The surface of gacHH covered by this antibody Fv was made up of several helical stretches and the loops beside them, and it presented a mixture of charged, polar and hydrophobic side chains. All structures and binding outcomes described here were computed, and none rested on a measured affinity.

The target had the sequence SNKESLPFRRDVIEKVINHLRENSLDTEGIFRLSGNMESVRGIVKSFAHGEPNLSFEVHNISNALKHYLRSLDPPLIPYEFFLMLLDARKNEDAETIRNIFWKIPSDNRVVLTLLVDLMVKISENSNVNKMNSKNLSIVFGPTILKPRTPTLDRMALMTETQLQCGIIQTFIEDFHYIF

The starting design was VH: EVQLVESGGDLVQPGGSLRLSCAASGFTFSTYWMHWVRQAPGKGLEWVSFISDSGSVIYYADSVKGRFTISRDNAKKSLYLQMTSLRAEDTAVYYCARDEWEYFDLWGQGTLVTVSS VL: EIVMTQSPATLSVSPGERATLSCRASQSVKSDLAWYQQKPGQAPRRLIYGASTRATGIPARFSGSGSGTEFTLTISSLQSEDFAIYYCQQWYDWPPTFGGGTKVEIK

Folding the sequences together gives this model.
Amino acid sequence: SNKESLPFRRDVIEKVINHLRENSLDTEGIFRLSGNMESVRGIVKSFAHGEPNLSFEVHNISNALKHYLRSLDPPLIPYEFFLMLLDARKNEDAETIRNIFWKIPSDNRVVLTLLVDLMVKISENSNVNKMNSKNLSIVFGPTILKPRTPTLDRMALMTETQLQCGIIQTFIEDFHYIF
Amino acid sequence: EVQLVESGGDLVQPGGSLRLSCAASGFTFSTYWMHWVRQAPGKGLEWVSFISDSGSVIYYADSVKGRFTISRDNAKKSLYLQMTSLRAEDTAVYYCARDEWEYFDLWGQGTLVTVSS
Amino acid sequence: EIVMTQSPATLSVSPGERATLSCRASQSVKSDLAWYQQKPGQAPRRLIYGASTRATGIPARFSGSGSGTEFTLTISSLQSEDFAIYYCQQWYDWPPTFGGGTKVEIK
């Protein structure tokens, strides 16, 4: 892989999510609009070192969180859950998705719960911030859920990406059932 | 001067291939999600395909899945639709459309694809 | 996929009168609905998004209402430039879908 991998730091992610919960719910296009690339790069570096620098405009923080999550190896949802979740989503089986979620390691579950709770709160204010569950699922689908070995088949990759987005949308829409 | 301009529409035979282009100007193309939407002569609008700002998320209408490929080049501010195995029912004006919060706020003028023997 | 059904197919209205266009979704799309105007030989133009919010530059005579499965576009006093085809569109869920259109023509 040519991707930089970063360590999972639960305490950093919690601080960043809590900051966004307090500062982003009214922000138009949060997680979808770009930040300043130089700032985002610096903020991601601070996350990786365990000392998150949150003294930036909120779009830079949200973009840094996305980039950081995308760079985790293993990803926030560990590789062994990928195919199980995709299959459950293909069958529209929210109960199985819930059962799989509760098998995810404890630290990852806490972070995922906080992250999806943030997405729920953003989506509940979408008349202001313009980010409903579908928009958020497009942003976060390939960010959180990744295969161990990416397929080279273009059609299979497209199908996997669609299912990844669908899983995130299910997490948001059925939050109280799944989490 | 915010605009989208499609090109590449042509007359082709069934089973043929064609590549459509959409040139963006006057806005930051790389931050927008983009779509192709088509309209058969005398008919309504039909969504064809979606691509996210980075190109990481792609969707197709069932009617074109496996035959059409959407792509983008953010450095060139361009959106593409590669069409293969064309059928008579693919005859349409093809629009590229900019996504603004799930709605198409900017449309090109369209390019006509005619599939006829 | 969510089927959008527009009625009537054609609406004949005199200038200055009110036009009321209906759009029905096969399942709830909440408020994720847009209306577009299309004149012959032109690309569609966005009128309303979020069921009821007018796009920038759209005259106040255009208004949208509804939620869930039933939506209405109202043109309160038709002008000569309003004779066109109108489409509703949802993207609450994949794929985005359009209604079949309502042609508004001079009575």

Residues were numbered sequentially along each chain, not by an antibody scheme. The prefixes H: and L: mark the binder's heavy and light chains, and unprefixed residues belong to the target. Each mutant was made from the current lead, initially the starting design, and compared with it.

The first mutant, H:I58S, replaced a CDR-H2 isoleucine that lay against M158 and hydrogen-bonded through its backbone to Q162. Computed binding stayed about the same, and the swap was not kept. The serine only grazed T161 and Q162, but H:Y59 now met C165 and H:K65 formed a hydrogen bond to Q162, which may have offset the loss.

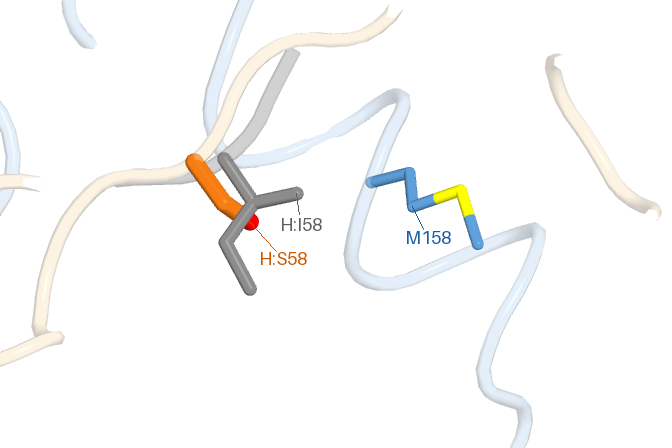
H:I58S is shown near M158, with the old side chain in gray, the new one in orange and the target in blue. Only one of the repeated predictions is pictured each time, with dashes for its possible hydrogen bonds; the description keeps to bonds found in a majority of the models.

In CDR-L2, L:G50D put an acid in place of a glycine that had no lasting contact with the target. The mutant performed on a par with the current lead in silico and was set aside. The aspartate formed a salt bridge with K130, while H:I58 lost its hold on M158 and Q162. These changes may have cancelled, or the ion pair may barely have repaid the cost of shedding water.

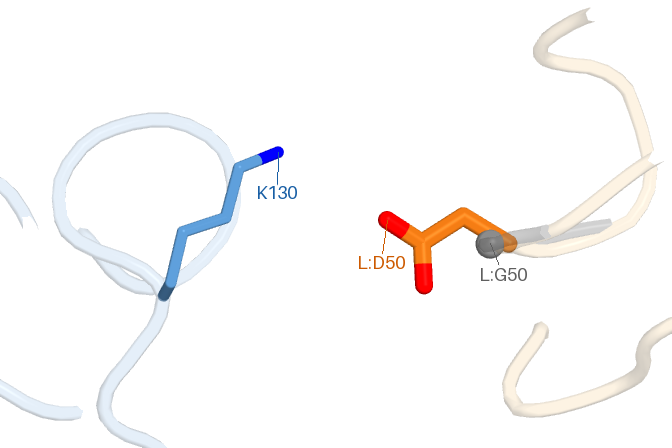
The L:G50D swap is shown with target residue K130.

H:E102D shortened a CDR-H3 glutamate that rested against K134 and N135, formed a salt bridge with K134 and hydrogen-bonded to N132 and N135. The swap was predicted to improve binding, and this mutant became the current lead. The aspartate retained the K134 bridge and the N135 hydrogen bond and added a salt bridge with R32. With one methylene fewer, it probably held the same charge in a better position among these basic residues, with less flexibility to lose on binding.

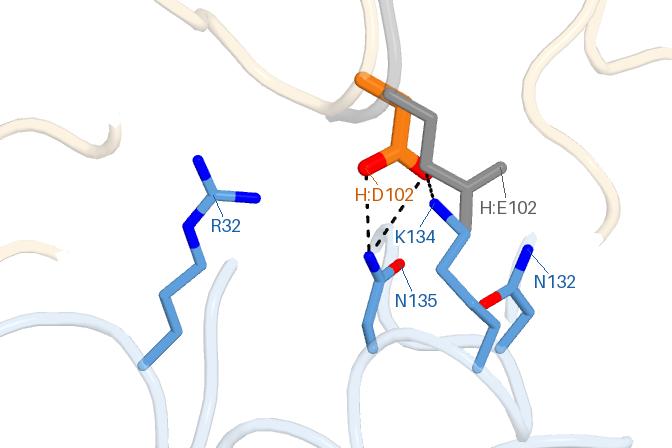
H:E102D is drawn among R32, N132, K134 and N135.

The next mutant combined H:T31N/G66D/L106I with L:K30R. Of the original residues, only H:G66 in the framework reached the target, brushing M155. Predicted binding was essentially unchanged, so the set was not adopted. H:N31 hydrogen-bonded to S34 and H:D66 settled against M155, while H:I106 and L:R30 made no stable contact. Gains elsewhere, including a backbone hydrogen bond from H:F68 to R154, were apparently balanced by losses, such as the contacts of H:W101 with L33 and L:W94 with K134.

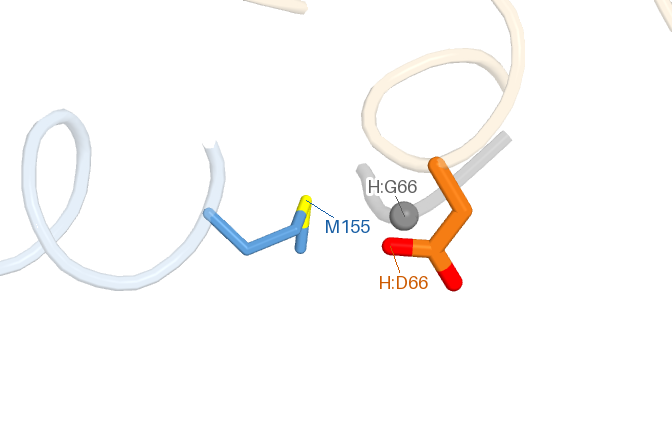
H:G66D is shown beside M155.

H:T31N/G55S altered positions in CDR-H1 and CDR-H2, neither of which had engaged the target. Computed binding hardly moved, and the current lead stood. The asparagine again hydrogen-bonded to S34, and although H:S55 stayed free, its neighbour H:S56 met P142. The S34 bond was probably worth little more than the bonds to water that it replaced.

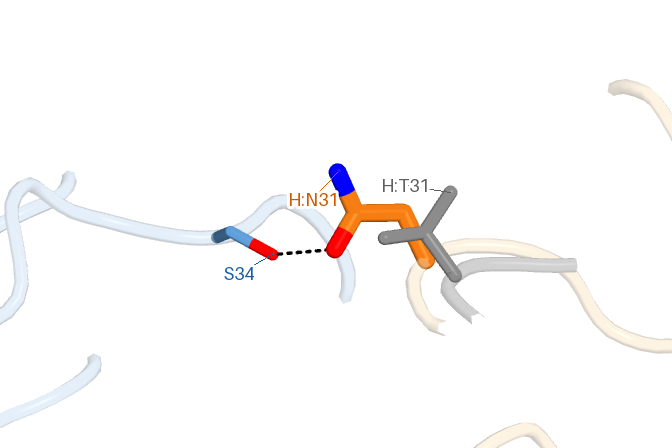
H:T31N is shown with target residue S34.

H:T31N/E100K paired the same CDR-H1 swap with a charge reversal in CDR-H3, where the glutamate likewise lacked a steady target partner. This mutant was predicted to bind about as well as the current lead and was not retained. The S34 bond reappeared, H:K65 leaned on M155 and M158, and L:W94 left K134. The new lysine made no persistent contact, which may explain why the reversal was tolerated.

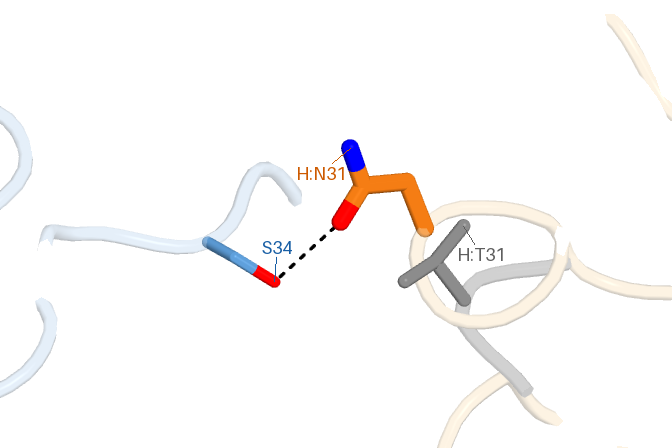
The H:T31N swap of H:T31N/E100K is drawn with S34.

H:Y59S/L:W91E removed two aromatic side chains. The tyrosine had lain against Q162, while the CDR-L3 tryptophan had covered K134 and I138 and made a backbone hydrogen bond to K134. Computed binding went down sharply, and the mutant was discarded. H:S59 scarcely reached Q162. L:E91 made backbone hydrogen bonds to N132 and K134 and a salt bridge with K134, but it left I138, and H:D102 lost its own bridge to that lysine. The binder seemed to have surrendered nonpolar contact merely to exchange one ion pair for another, although the effects of the two swaps could not be separated.

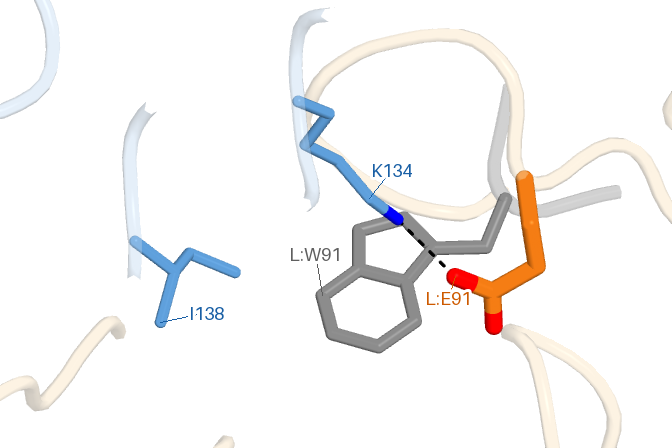
L:W91E is shown with K134 and I138.

H:S54D was then combined with L:K30R/G50Y, all at CDR positions without a stable target contact. The mutant outperformed the current lead in silico and replaced it, carrying all three swaps forward. L:Y50 lay against K130, L:R30 grazed S123, and H:D54 remained unengaged. An aromatic ring can cover the aliphatic stem of a lysine, which may have suited K130 better than the charge offered earlier by aspartate. No mutant isolated the tyrosine, however, so the gain belonged to the set.

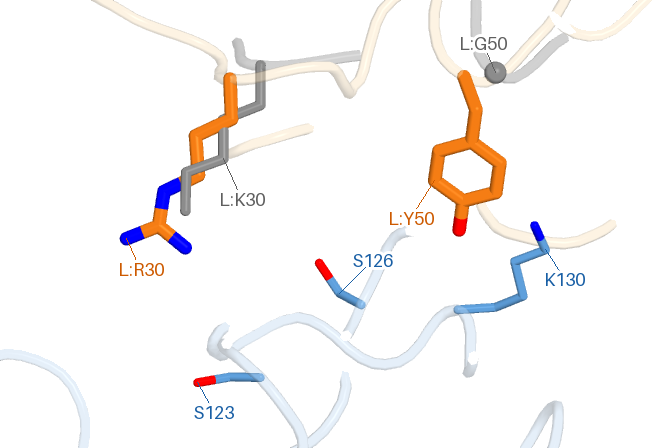
L:G50Y and L:K30R are drawn with S123, S126 and K130.

H:L106I exchanged a leucine at the end of CDR-H3, which had no target partner, for its isomer. The prediction showed no appreciable change in binding, and leucine was kept. The isoleucine also stayed out of the interface, a likely reason for the indifference. At Q162, a hydrogen bond from H:Y59 to the target backbone took the place of the one from H:I58.

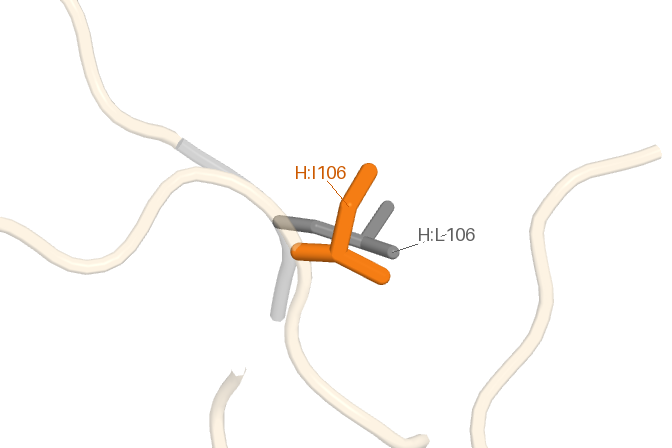
H:L106I is shown with no target residue near enough to draw.

H:W33A truncated the CDR-H1 tryptophan that nestled against R32, N135 and I138. The swap was predicted to impair binding severely and was rejected. Alanine held none of these contacts, and L:W91 also came away from I138. New hydrogen bonds from L:R30 to S126 and N127 did not compensate. The broad indole had probably both filled this part of the interface and supported the neighbouring contacts around I138.

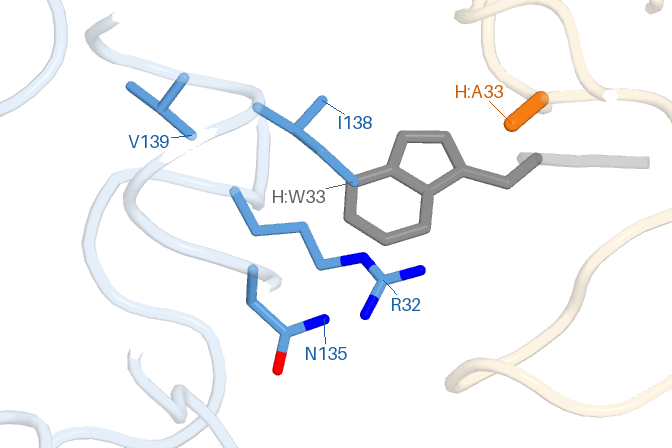
H:W33A is drawn with R32, N135, I138 and V139.

H:G66D/R98K/E100K changed one framework and two CDR-H3 residues, none of which touched the target consistently in the current lead. Computed binding remained roughly level, and the swaps were dropped. H:D66 skimmed R154 and M155, H:K100 brushed R32, and H:K98 found no partner. Among other shifts, H:Y60 gained a hydrogen bond to R154 while L:D93 lost one to Q169, suggesting a rearrangement with little net value.

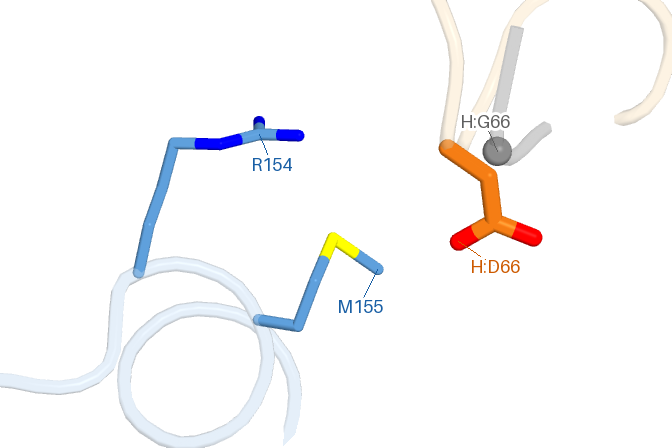
H:G66D is shown near R154 and M155.

H:Y103A removed the ring of a CDR-H3 tyrosine that had no sustained contact with the target. Computed binding went up, and the mutant became the current lead. The alanine did not engage the target either. Elsewhere, L:Y50 extended its contact to N127, and L:D93 came close to the similarly charged E173, ordinarily an unfavourable pairing. These contacts did not clearly explain the gain, which may have arisen indirectly from the way the loops settled.

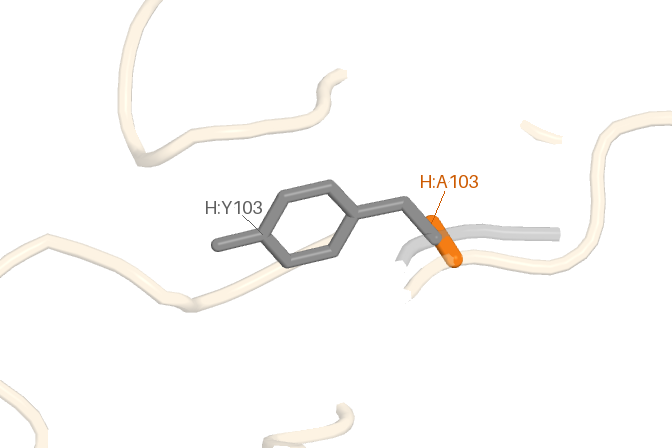
H:Y103A is shown without target residues, none being close enough to include.

H:W33D/W101D together with L:W94Y replaced three tryptophans. H:W33 had contacted R32, N135 and I138, H:W101 had spread across E28, G29, L33 and K130, and L:W94 had rested on K134 and I138. The mutant underperformed by a wide margin in silico and was not pursued. H:D33 formed a salt bridge with R32, H:D101 only brushed N132, and L:Y94 lay against Q162. The Fv shifted on the target, losing the bridge from H:D99 to R32 and the bonds from H:D102 to K134 and N135. Small acids apparently could not stand in for large rings, even beside basic residues, though no single swap could be assigned the whole loss.

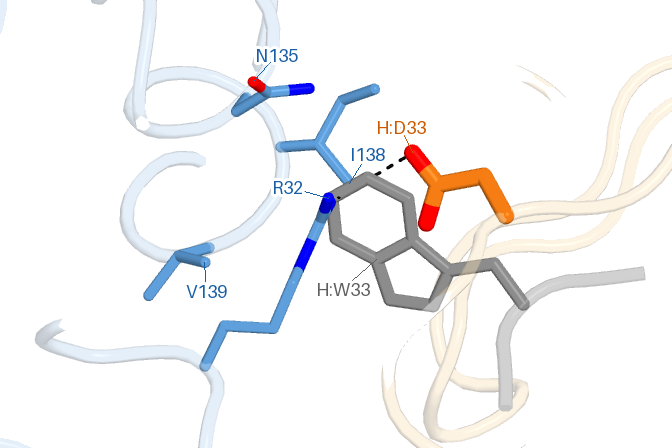
H:W33D is drawn with R32, N135, I138 and V139.

H:W33H/W101Y placed smaller aromatics at the tryptophan facing R32, N135 and I138 and at the one covering E28, G29, L33 and K130. This mutant was predicted to bind far worse, leaving the current lead in place. The histidine made only glancing contact with R32 and I138. The tyrosine kept E28 and K130 and hydrogen-bonded to E28, but no longer covered G29 or L33, and L:W91 again lost I138. Aromatic character alone thus seemed insufficient, although the change at H:W33 might have accounted for much of the decline.

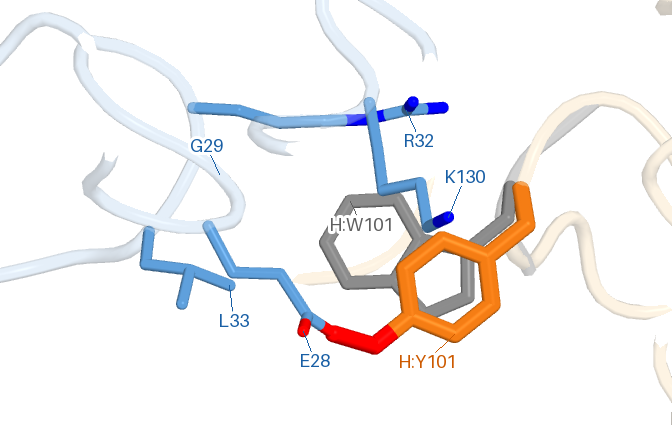
H:W101Y is shown with E28, G29, R32, L33 and K130.

The best design overall therefore carried H:S54D/E102D/Y103A and L:K30R/G50Y. It was predicted to bind far better than the starting design, and its interface was modelled with confidence.

Its sequence was VH: EVQLVESGGDLVQPGGSLRLSCAASGFTFSTYWMHWVRQAPGKGLEWVSFISDDGSVIYYADSVKGRFTISRDNAKKSLYLQMTSLRAEDTAVYYCARDEWDAFDLWGQGTLVTVSS VL: EIVMTQSPATLSVSPGERATLSCRASQSVRSDLAWYQQKPGQAPRRLIYYASTRATGIPARFSGSGSGTEFTLTISSLQSEDFAIYYCQQWYDWPPTFGGGTKVEIK

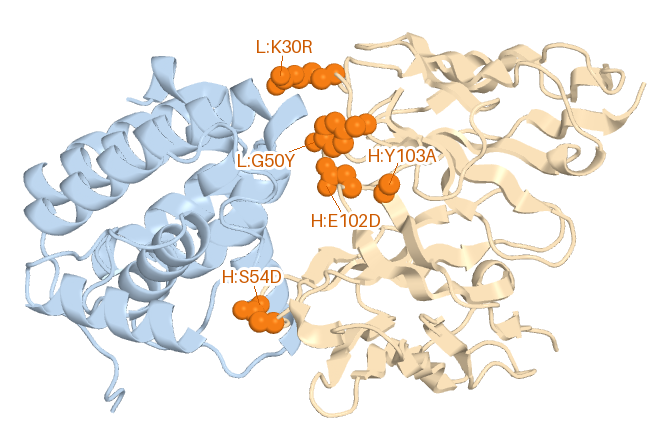
The whole final complex is shown with the target in pale blue, the binder in pale orange and the side chains that differ from the start as orange spheres.

Taken together, the predictions favoured large aromatic surfaces supported by well-placed acids. The clearest requirement was tryptophan at H:33, against R32, N135 and I138. The tryptophans at H:101, over E28, G29, L33 and K130, and at L:91 and L:94, over K134 and I138, also appeared worth preserving, though they were changed only in combinations. Aspartate was preferred to glutamate at H:102, beside K134 and N135, while H:D99 paired with R32. H:F50 and H:V57, never varied, added hydrophobic contact around I138, and H:Y59 lay against Q162.

The predictions also favoured alanine over tyrosine at H:103 and, as part of a set, a tyrosine at L:50 against K130. Extra polar contacts, such as the hydrogen bond to S34 or the salt bridge to K130, brought no evident computed benefit. The change to avoid was trading an interface tryptophan for a smaller or charged residue, since every mutant that did so was predicted to bind far worse, even when it gained a salt bridge.